Student: The target is the minor tail protein: MSELKPFPFTIHSVEVAYPERSSKVRLGGGWSHTQKPAGPPARTFTLTFNAMKYYLNDEGLIDAEANIETNIHALDLFYQEHEQHKHFLYEHYAYGSLVVIFDVPFKTPKLLPGGDGATQSFTIQLVEIPV

The starting binder is: HSLEYYLRQIEGANFQERQVIVYQAFREVYDRLKSEERRRRAWQAYSDLMNRMREARREAKSRGELEREWLKLMKRFLRRFFREFG

The predicted pose of the binder on its target:
Amino acid sequence: MSELKPFPFTIHSVEVAYPERSSKVRLGGGWSHTQKPAGPPARTFTLTFNAMKYYLNDEGLIDAEANIETNIHALDLFYQEHEQHKHFLYEHYAYGSLVVIFDVPFKTPKLLPGGDGATQSFTIQLVEIPV
Amino acid sequence: HSLEYYLRQIEGANFQERQVIVYQAFREVYDRLKSEERRRRAWQAYSDLMNRMREARREAKSRGELEREWLKLMKRFLRRFFREFG
Repeated sequence: MSELKPFPFTIHSVEVAYPERSSKVRLGGGWSHTQKPAGPPARTFTLTFNAMKYYLNDEGLIDAEANIETNIHALDLFYQEHEQHKHFLYEHYAYGSLVVIFDVPFKTPKLLPGGDGATQSFTIQLVEIPV
Repeated sequence: HSLEYYLRQIEGANFQERQVIVYQAFREVYDRLKSEERRRRAWQAYSDLMNRMREARREAKSRGELEREWLKLMKRFLRRFFREFG
């Protein structure tokens, strides 16, 4: 079994959401009985980034190796390696090391005009893999 | 976004911005491809552009010559890429 890669990128803030534990369905003008989801809840994490940028290497081409923690191209390649199915490690300040996947496709954020490769703030959503 | 959108964007951009715009145009198309063969061919096309840009950098005699040659390569790439994969 291959070792899971940690998520190394600097996060500005994080929000945690819990999935709906039960639901009510309206049938014929009344509430119907609902059922709890089986298994442990899969938390979702919305990560906000505000300091990510593109870097250029010595050849003047887009670089993925310098300043990894703030490197948007490195993040993009990290997504391509994992997509929405390959597990990786997310270190949460309160919950410790969690196994997660990307919950939605990553889309590269827009460039700030005249900003030397800086991008607008963006979010990434992760979902915890129940053990 | 269309090919014409991206061609206008790189014409008005500075040196660093052009490379990012080209990459983002590539990714917009690449992410919609469903076949692994088409994704591999699309990635190879982008890699070929990068190689041609490296070659042009080795041969350029001035910053201005390099920027003109890279812009030419980027525009040619975008036109061919959108025609084949767009």

Tutor: Every structure and every effect on binding discussed here is computed rather than measured.

Student: The first variant combines Gln19Tyr and Tyr46Leu. Binder Gln19 hydrogen-bonds to the target's Gly60 backbone and rests against its Ile62, which binder Tyr46 only grazes. Is this a stronger binder?

Tutor: No, it is predicted to be far weaker, with no reliable docked arrangement. Either mutation could be responsible, so the starting design remains the parent.

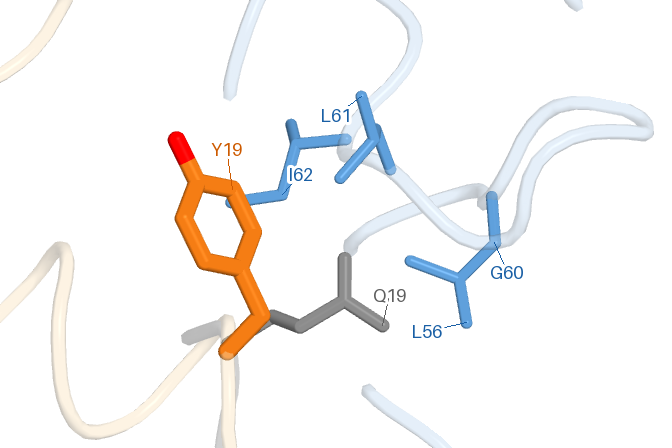
Gln19Tyr near target Gly60 and Ile62, with the old side chain gray, the new one orange and target residues blue. These views use one predicted model apiece and draw its polar contacts as dashes; some don't hold up in repeat predictions, and the text doesn't count them.

Student: Binder Gln16 hydrogen-bonds to the target's Tyr54 backbone and touches its Leu56. Does Gln16Lys leave affinity intact?

Tutor: Predicted affinity actually increases, making this the new parent. Lysine keeps the Leu56 contact and reaches target Asp116, forming a salt bridge and a backbone hydrogen bond. That pairing probably outweighs repulsion from the target's nearby Lys53.

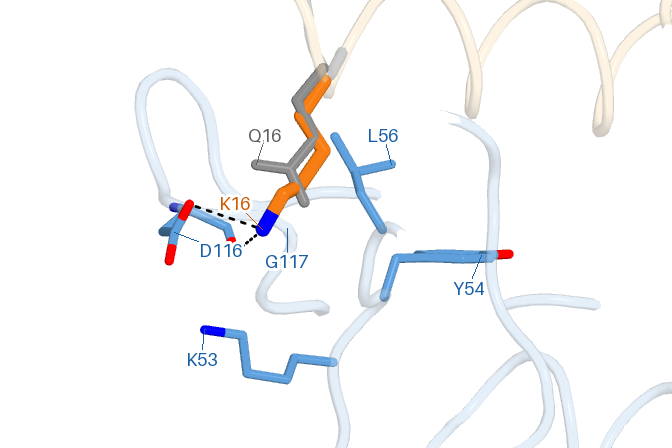
Gln16Lys beside target Lys53, Leu56 and Asp116.

Student: What is expected of Gln19Thr, which replaces the glutamine contacting target Gly60 and Ile62?

Tutor: Binding is likely impaired, so the parent stays. Threonine still touches Ile62, but the Gly60 hydrogen bond goes, along with contacts elsewhere to target Leu56, Thr108 and Leu111. Its short, branched side chain may lack the reach this position needs.

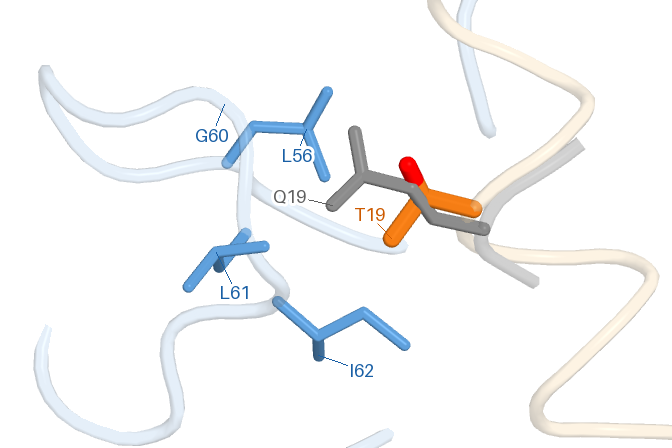
Gln19Thr near target Gly60 and Ile62.

Student: Binder Arg8, in the first helix, has no lasting contact with the target. What does Arg8Glu do to affinity?

Tutor: Nothing meaningful in the predictions, and it is not kept. Glutamate also stays clear of the target, which probably explains why reversing the charge matters so little.

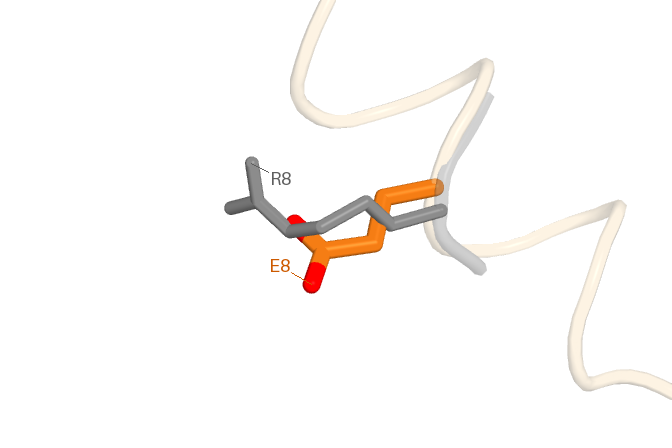
Arg8Glu, with no target residue close enough to draw.

Student: Binder Glu17 touches target Leu111 and hydrogen-bonds to the Gly114 backbone, while binder Val20 sits against target Tyr54 and Leu111. What do Glu17Lys and Val20Leu together do to binding?

Tutor: They are predicted to weaken it greatly and are dropped. No dependable complex emerges, and this pair alone cannot show which mutation does the damage.

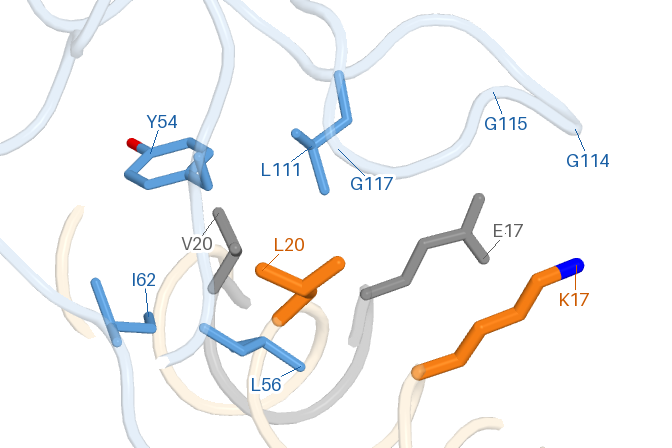
Glu17Lys and Val20Leu near target Tyr54, Leu111 and Gly114.

Student: Binder Phe15 leans on target Leu56, and binder Arg57 touches target Glu59 and hydrogen-bonds to the backbone of Asp58 and Glu59. Does Phe15Arg with Arg57Lys bind more strongly than the parent?

Tutor: Yes, it is predicted to, and both carry forward. Arg15 makes no stable target contact, and Lys57 touches Glu59 without those hydrogen bonds. Elsewhere, binder Lys16 and Arg27 gain hydrogen bonds to the backbone of target Tyr54 and Phe106, respectively. The mutated residues' own contacts don't explain the gain, and neither can be credited alone.

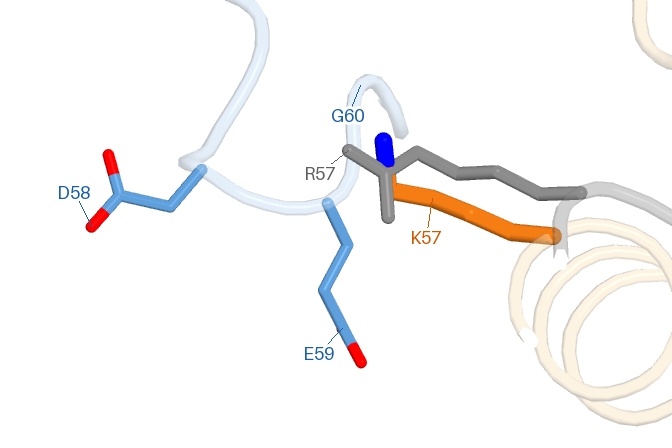
Arg57Lys beside target Asp58, Glu59 and Gly60.

Student: Does Val20Glu, at the valine nestled against target Tyr54 and Leu111, preserve affinity?

Tutor: No, predicted affinity drops sharply, with no credible docking, and the parent stands. Pressing a charge against those hydrophobic side chains would probably strip away its water without offering a partner.

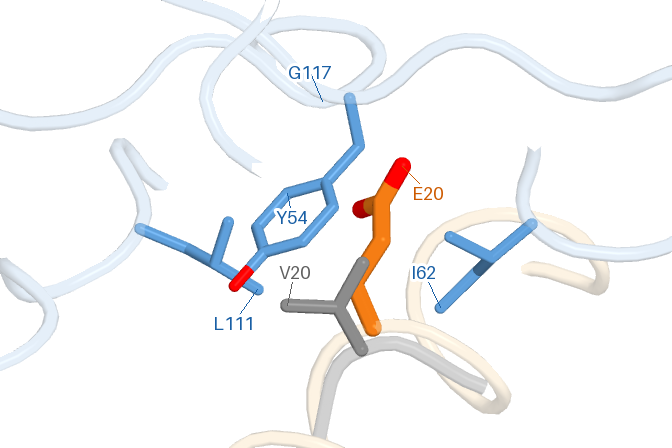
Val20Glu among target Tyr54, Ile62 and Leu111.

Student: Binder Tyr30 just brushes target Gln80. What is the expected outcome of Tyr30Lys?

Tutor: Binding is likely improved, and this becomes the parent. Lysine hydrogen-bonds to Gln80, and binder Trp43 settles against that residue too. A flexible donor may suit the amide better than a ring does, although binder Arg39 loses its salt bridge to target Glu83.

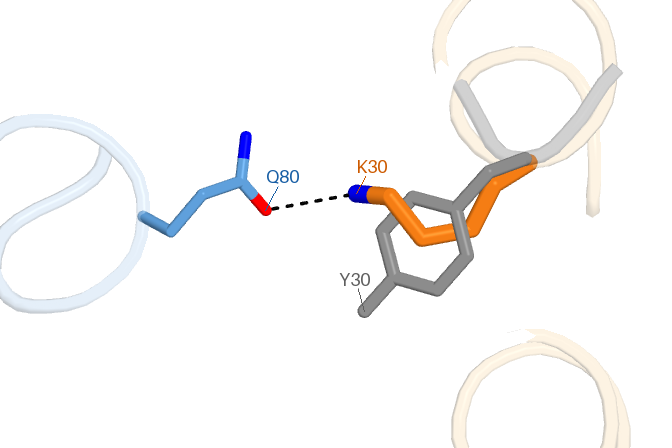
Tyr30Lys next to target Gln80.

Student: Binder Arg27 forms a salt bridge with target Asp76, lies against Gln80 and hydrogen-bonds to the Phe106 backbone. What does Arg27Met do to affinity?

Tutor: It lowers predicted affinity substantially and is discarded. Methionine only skims target Gln80 and Thr108. It offers length but neither charge nor a hydrogen-bond donor, which probably accounts for the loss.

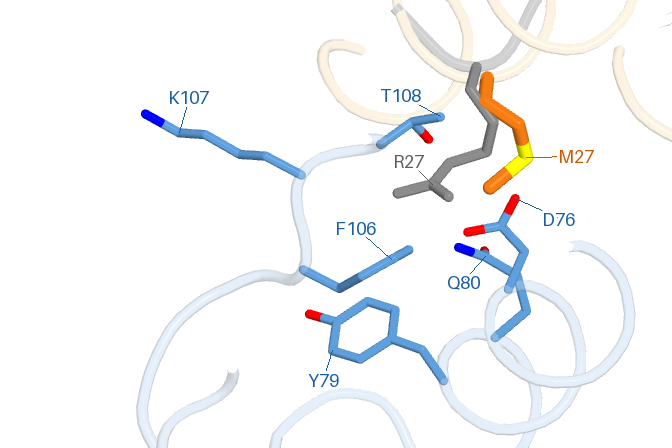
Arg27Met near target Asp76, Gln80, Phe106 and Thr108.

Student: Binder Trp70, in the fourth helix, rests on target Gly60 and Leu61. How does Trp70Arg affect binding?

Tutor: It strengthens predicted binding and joins the parent. Arginine still touches Leu61 and adds hydrogen bonds to the target backbone at Glu59 and Gly60. Its tip plausibly suits the exposed carbonyls of this acidic loop.

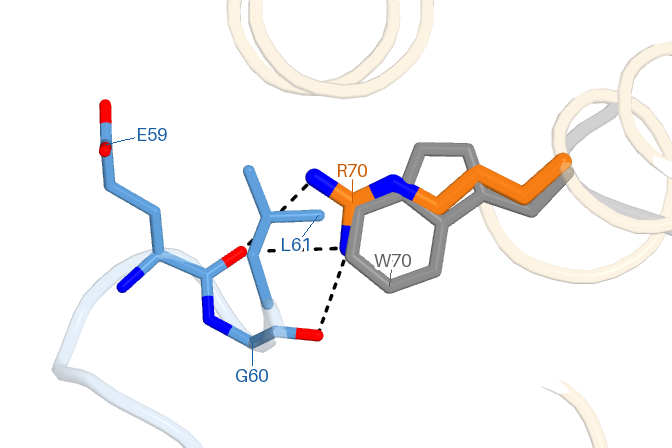
Trp70Arg against target Glu59, Gly60 and Leu61.

Student: Binder Lys61 lies in a loop, without persistent target contacts. Is the Lys61Arg variant a stronger binder?

Tutor: No, it is predicted to be equivalent, so lysine stays. Arginine keeps the charge and likewise engages nothing, so little seems to change for the target.

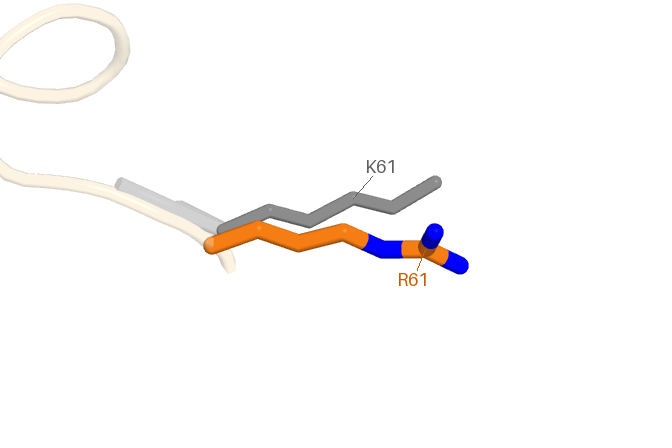
Lys61Arg, with no target residue within drawing range.

Student: Does Val20Leu by itself, at the valine touching target Tyr54 and Leu111, leave affinity intact?

Tutor: No, computed affinity falls steeply, and valine stays. Leucine keeps both contacts and reaches target Ile62, but binder Gln24 loses its packing on target Thr108, and binder Arg70 its bond to target Gly60. Leucine branches farther from the backbone, and that shape may nudge the helix out of place.

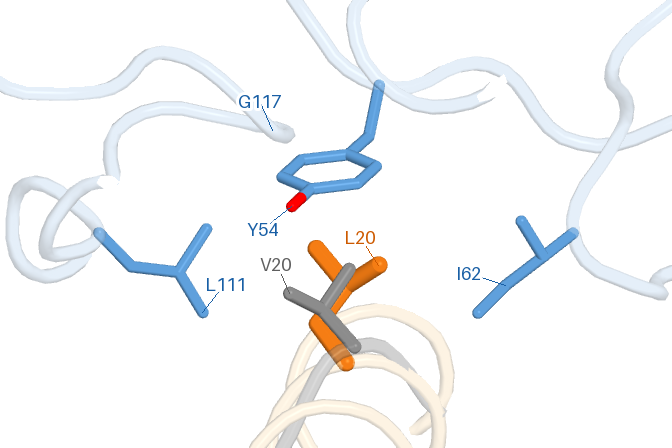
Val20Leu among target Tyr54, Ile62 and Leu111.

Student: Binder Arg70 holds the target's Glu59 and Gly60 backbone and touches Leu61. What should I expect from Arg70Leu?

Tutor: Binding is likely much impaired, so arginine remains. Leucine makes no sustained target contact. It is probably too short to reach the loop, and its side chain cannot hydrogen-bond.

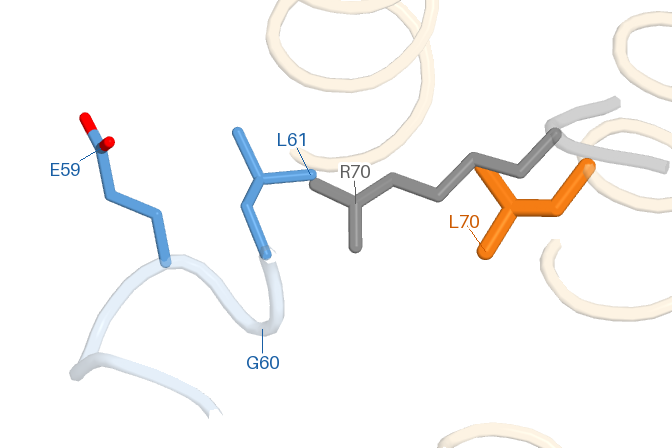
Arg70Leu near target Glu59, Gly60 and Leu61.

Student: What does Arg27Tyr do to affinity, replacing the arginine that engages target Asp76, Gln80 and Phe106?

Tutor: It lowers the predicted affinity and is not adopted, though the drop is milder than with methionine. Tyrosine touches Asp76 and keeps a hydrogen bond to the Phe106 backbone. That may soften the loss, but a neutral ring cannot replace the salt bridge.

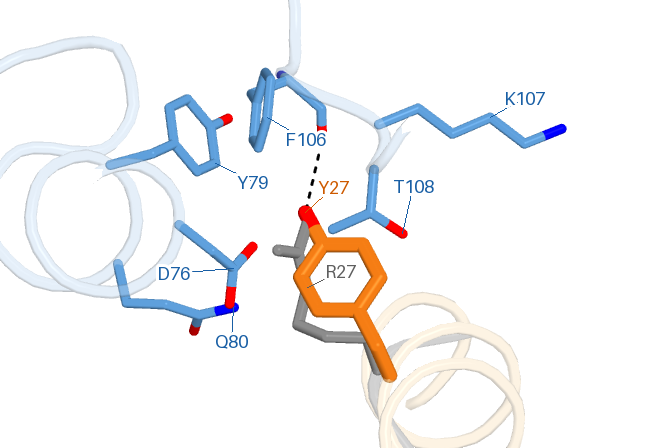
Arg27Tyr near target Asp76, Gln80 and Phe106.

Student: Binder Trp43, in the third helix, lies against target Gln80. What does Trp43Glu do to binding?

Tutor: Nothing notable is predicted, and the parent is unchanged. Glutamate loses the contact, while binder Tyr23 gains a hydrogen bond to Gln80. The tryptophan's packing seems either minor or easily compensated.

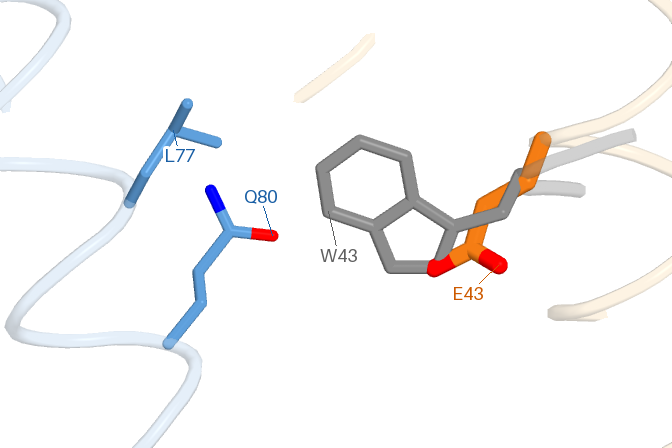
Trp43Glu near target Leu77 and Gln80.

Student: Binder Arg27 pairs with target Asp76, and binder Arg70 bonds to the target's Glu59 and Gly60 backbone. Is a variant with Arg27Ile and Arg70Ile stronger?

Tutor: No, it is predicted to be much weaker and is set aside. Ile27 scarcely meets target Asp76 and Gln80, and Ile70 makes no lasting contact. Their shares cannot be separated, but the result fits the earlier losses with nonpolar replacements at each position.

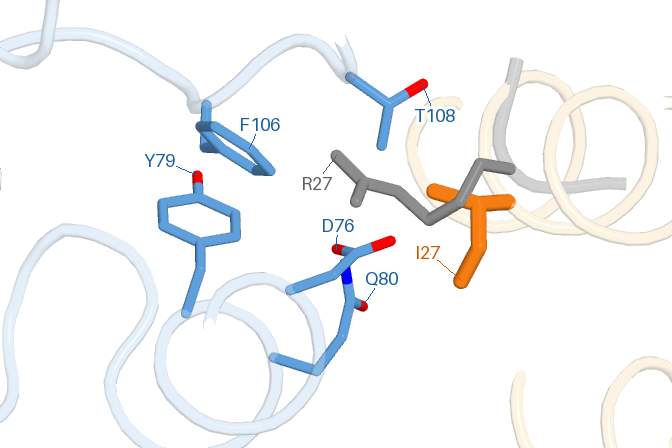
Arg27Ile near target Asp76, Gln80 and Phe106.

Student: Does Glu17Lys alone, at the glutamate contacting target Leu111 and Gly114, leave affinity intact?

Tutor: Yes, predicted affinity holds, though the mutation is not kept. Lysine only grazes Leu111 and loses the Gly114 hydrogen bond, so those contacts appear dispensable. This points to Val20Leu as the likelier culprit in their earlier pairing.

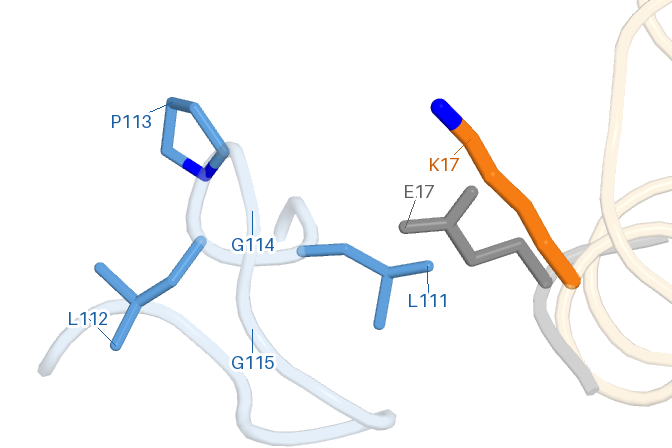
Glu17Lys near target Leu111 and Gly114.

Student: Binder Gln19 now hydrogen-bonds to the target's Gly60 and Ile62 backbone and touches Leu61, while binder Val20 meets target Tyr54 and Leu111. What is the expected outcome of Gln19Glu with Val20Ile?

Tutor: Binding is likely improved, and both are kept. Glu19 gives up the backbone bonds and lies against target Leu56 and Leu61, while Ile20 retains valine's partners. Binder Tyr23 gains contacts with target Ile62 and Gln80, although binder Arg70 lets go of target Gly60 and Leu61. Glutamate preserves glutamine's length, and isoleucine, unlike leucine, preserves valine's branching near the backbone. Both may matter, but neither is tested alone.

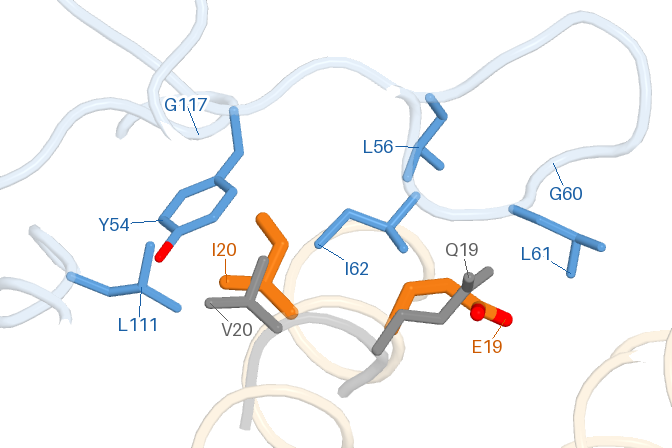
Gln19Glu and Val20Ile among target Tyr54, Leu56, Leu61 and Leu111.

Student: Which design is best overall?

Tutor: That last variant, carrying Phe15Arg, Gln16Lys, Gln19Glu, Val20Ile, Tyr30Lys, Arg57Lys and Trp70Arg. It has a confidently modelled interface and is predicted to bind far better than the start: HSLEYYLRQIEGANRKEREIIVYQAFREVKDRLKSEERRRRAWQAYSDLMNRMREAKREAKSRGELERERLKLMKRFLRRFFREFG

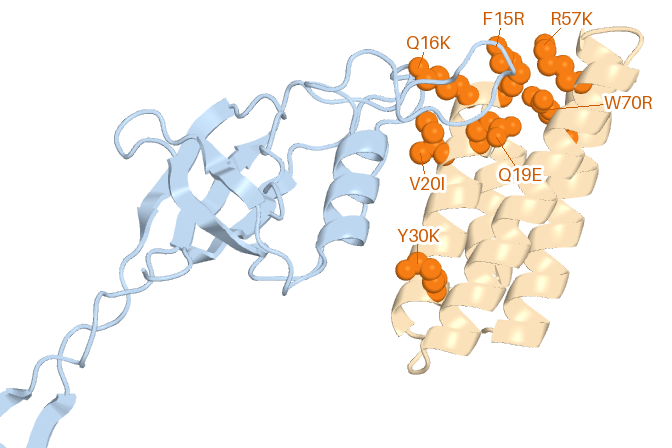
The final complex, with the target pale blue, the binder pale orange and side chains that differ from the start as orange spheres.

Student: What does this target want from a binder?

Tutor: The predictions favor an interface centered on the binder's second helix, with lysine at 16 reaching target Asp116, valine or isoleucine at 20 against target Tyr54 and Leu111, and arginine at 27 pairing with target Asp76. Position 19 seems to suit a side chain of glutamine's length. Binder Tyr23 and Gln24, never mutated here, hydrogen-bond to target Asp76 and Tyr54, respectively.

At the target's loop around Glu59 and Leu61, the predictions favor arginine at binder position 70, with binder Met50, Met53, Arg54 and Lys57 supplying further contacts. Lysine is also favored at 30, although its bond to target Gln80 is not evident in the final complex.

Binder positions 8, 17, 43 and 61 tolerate the mutations tried. The predictions argue against leucine or glutamate at 20, threonine at 19, uncharged replacements at 27 and short hydrophobic side chains at 70.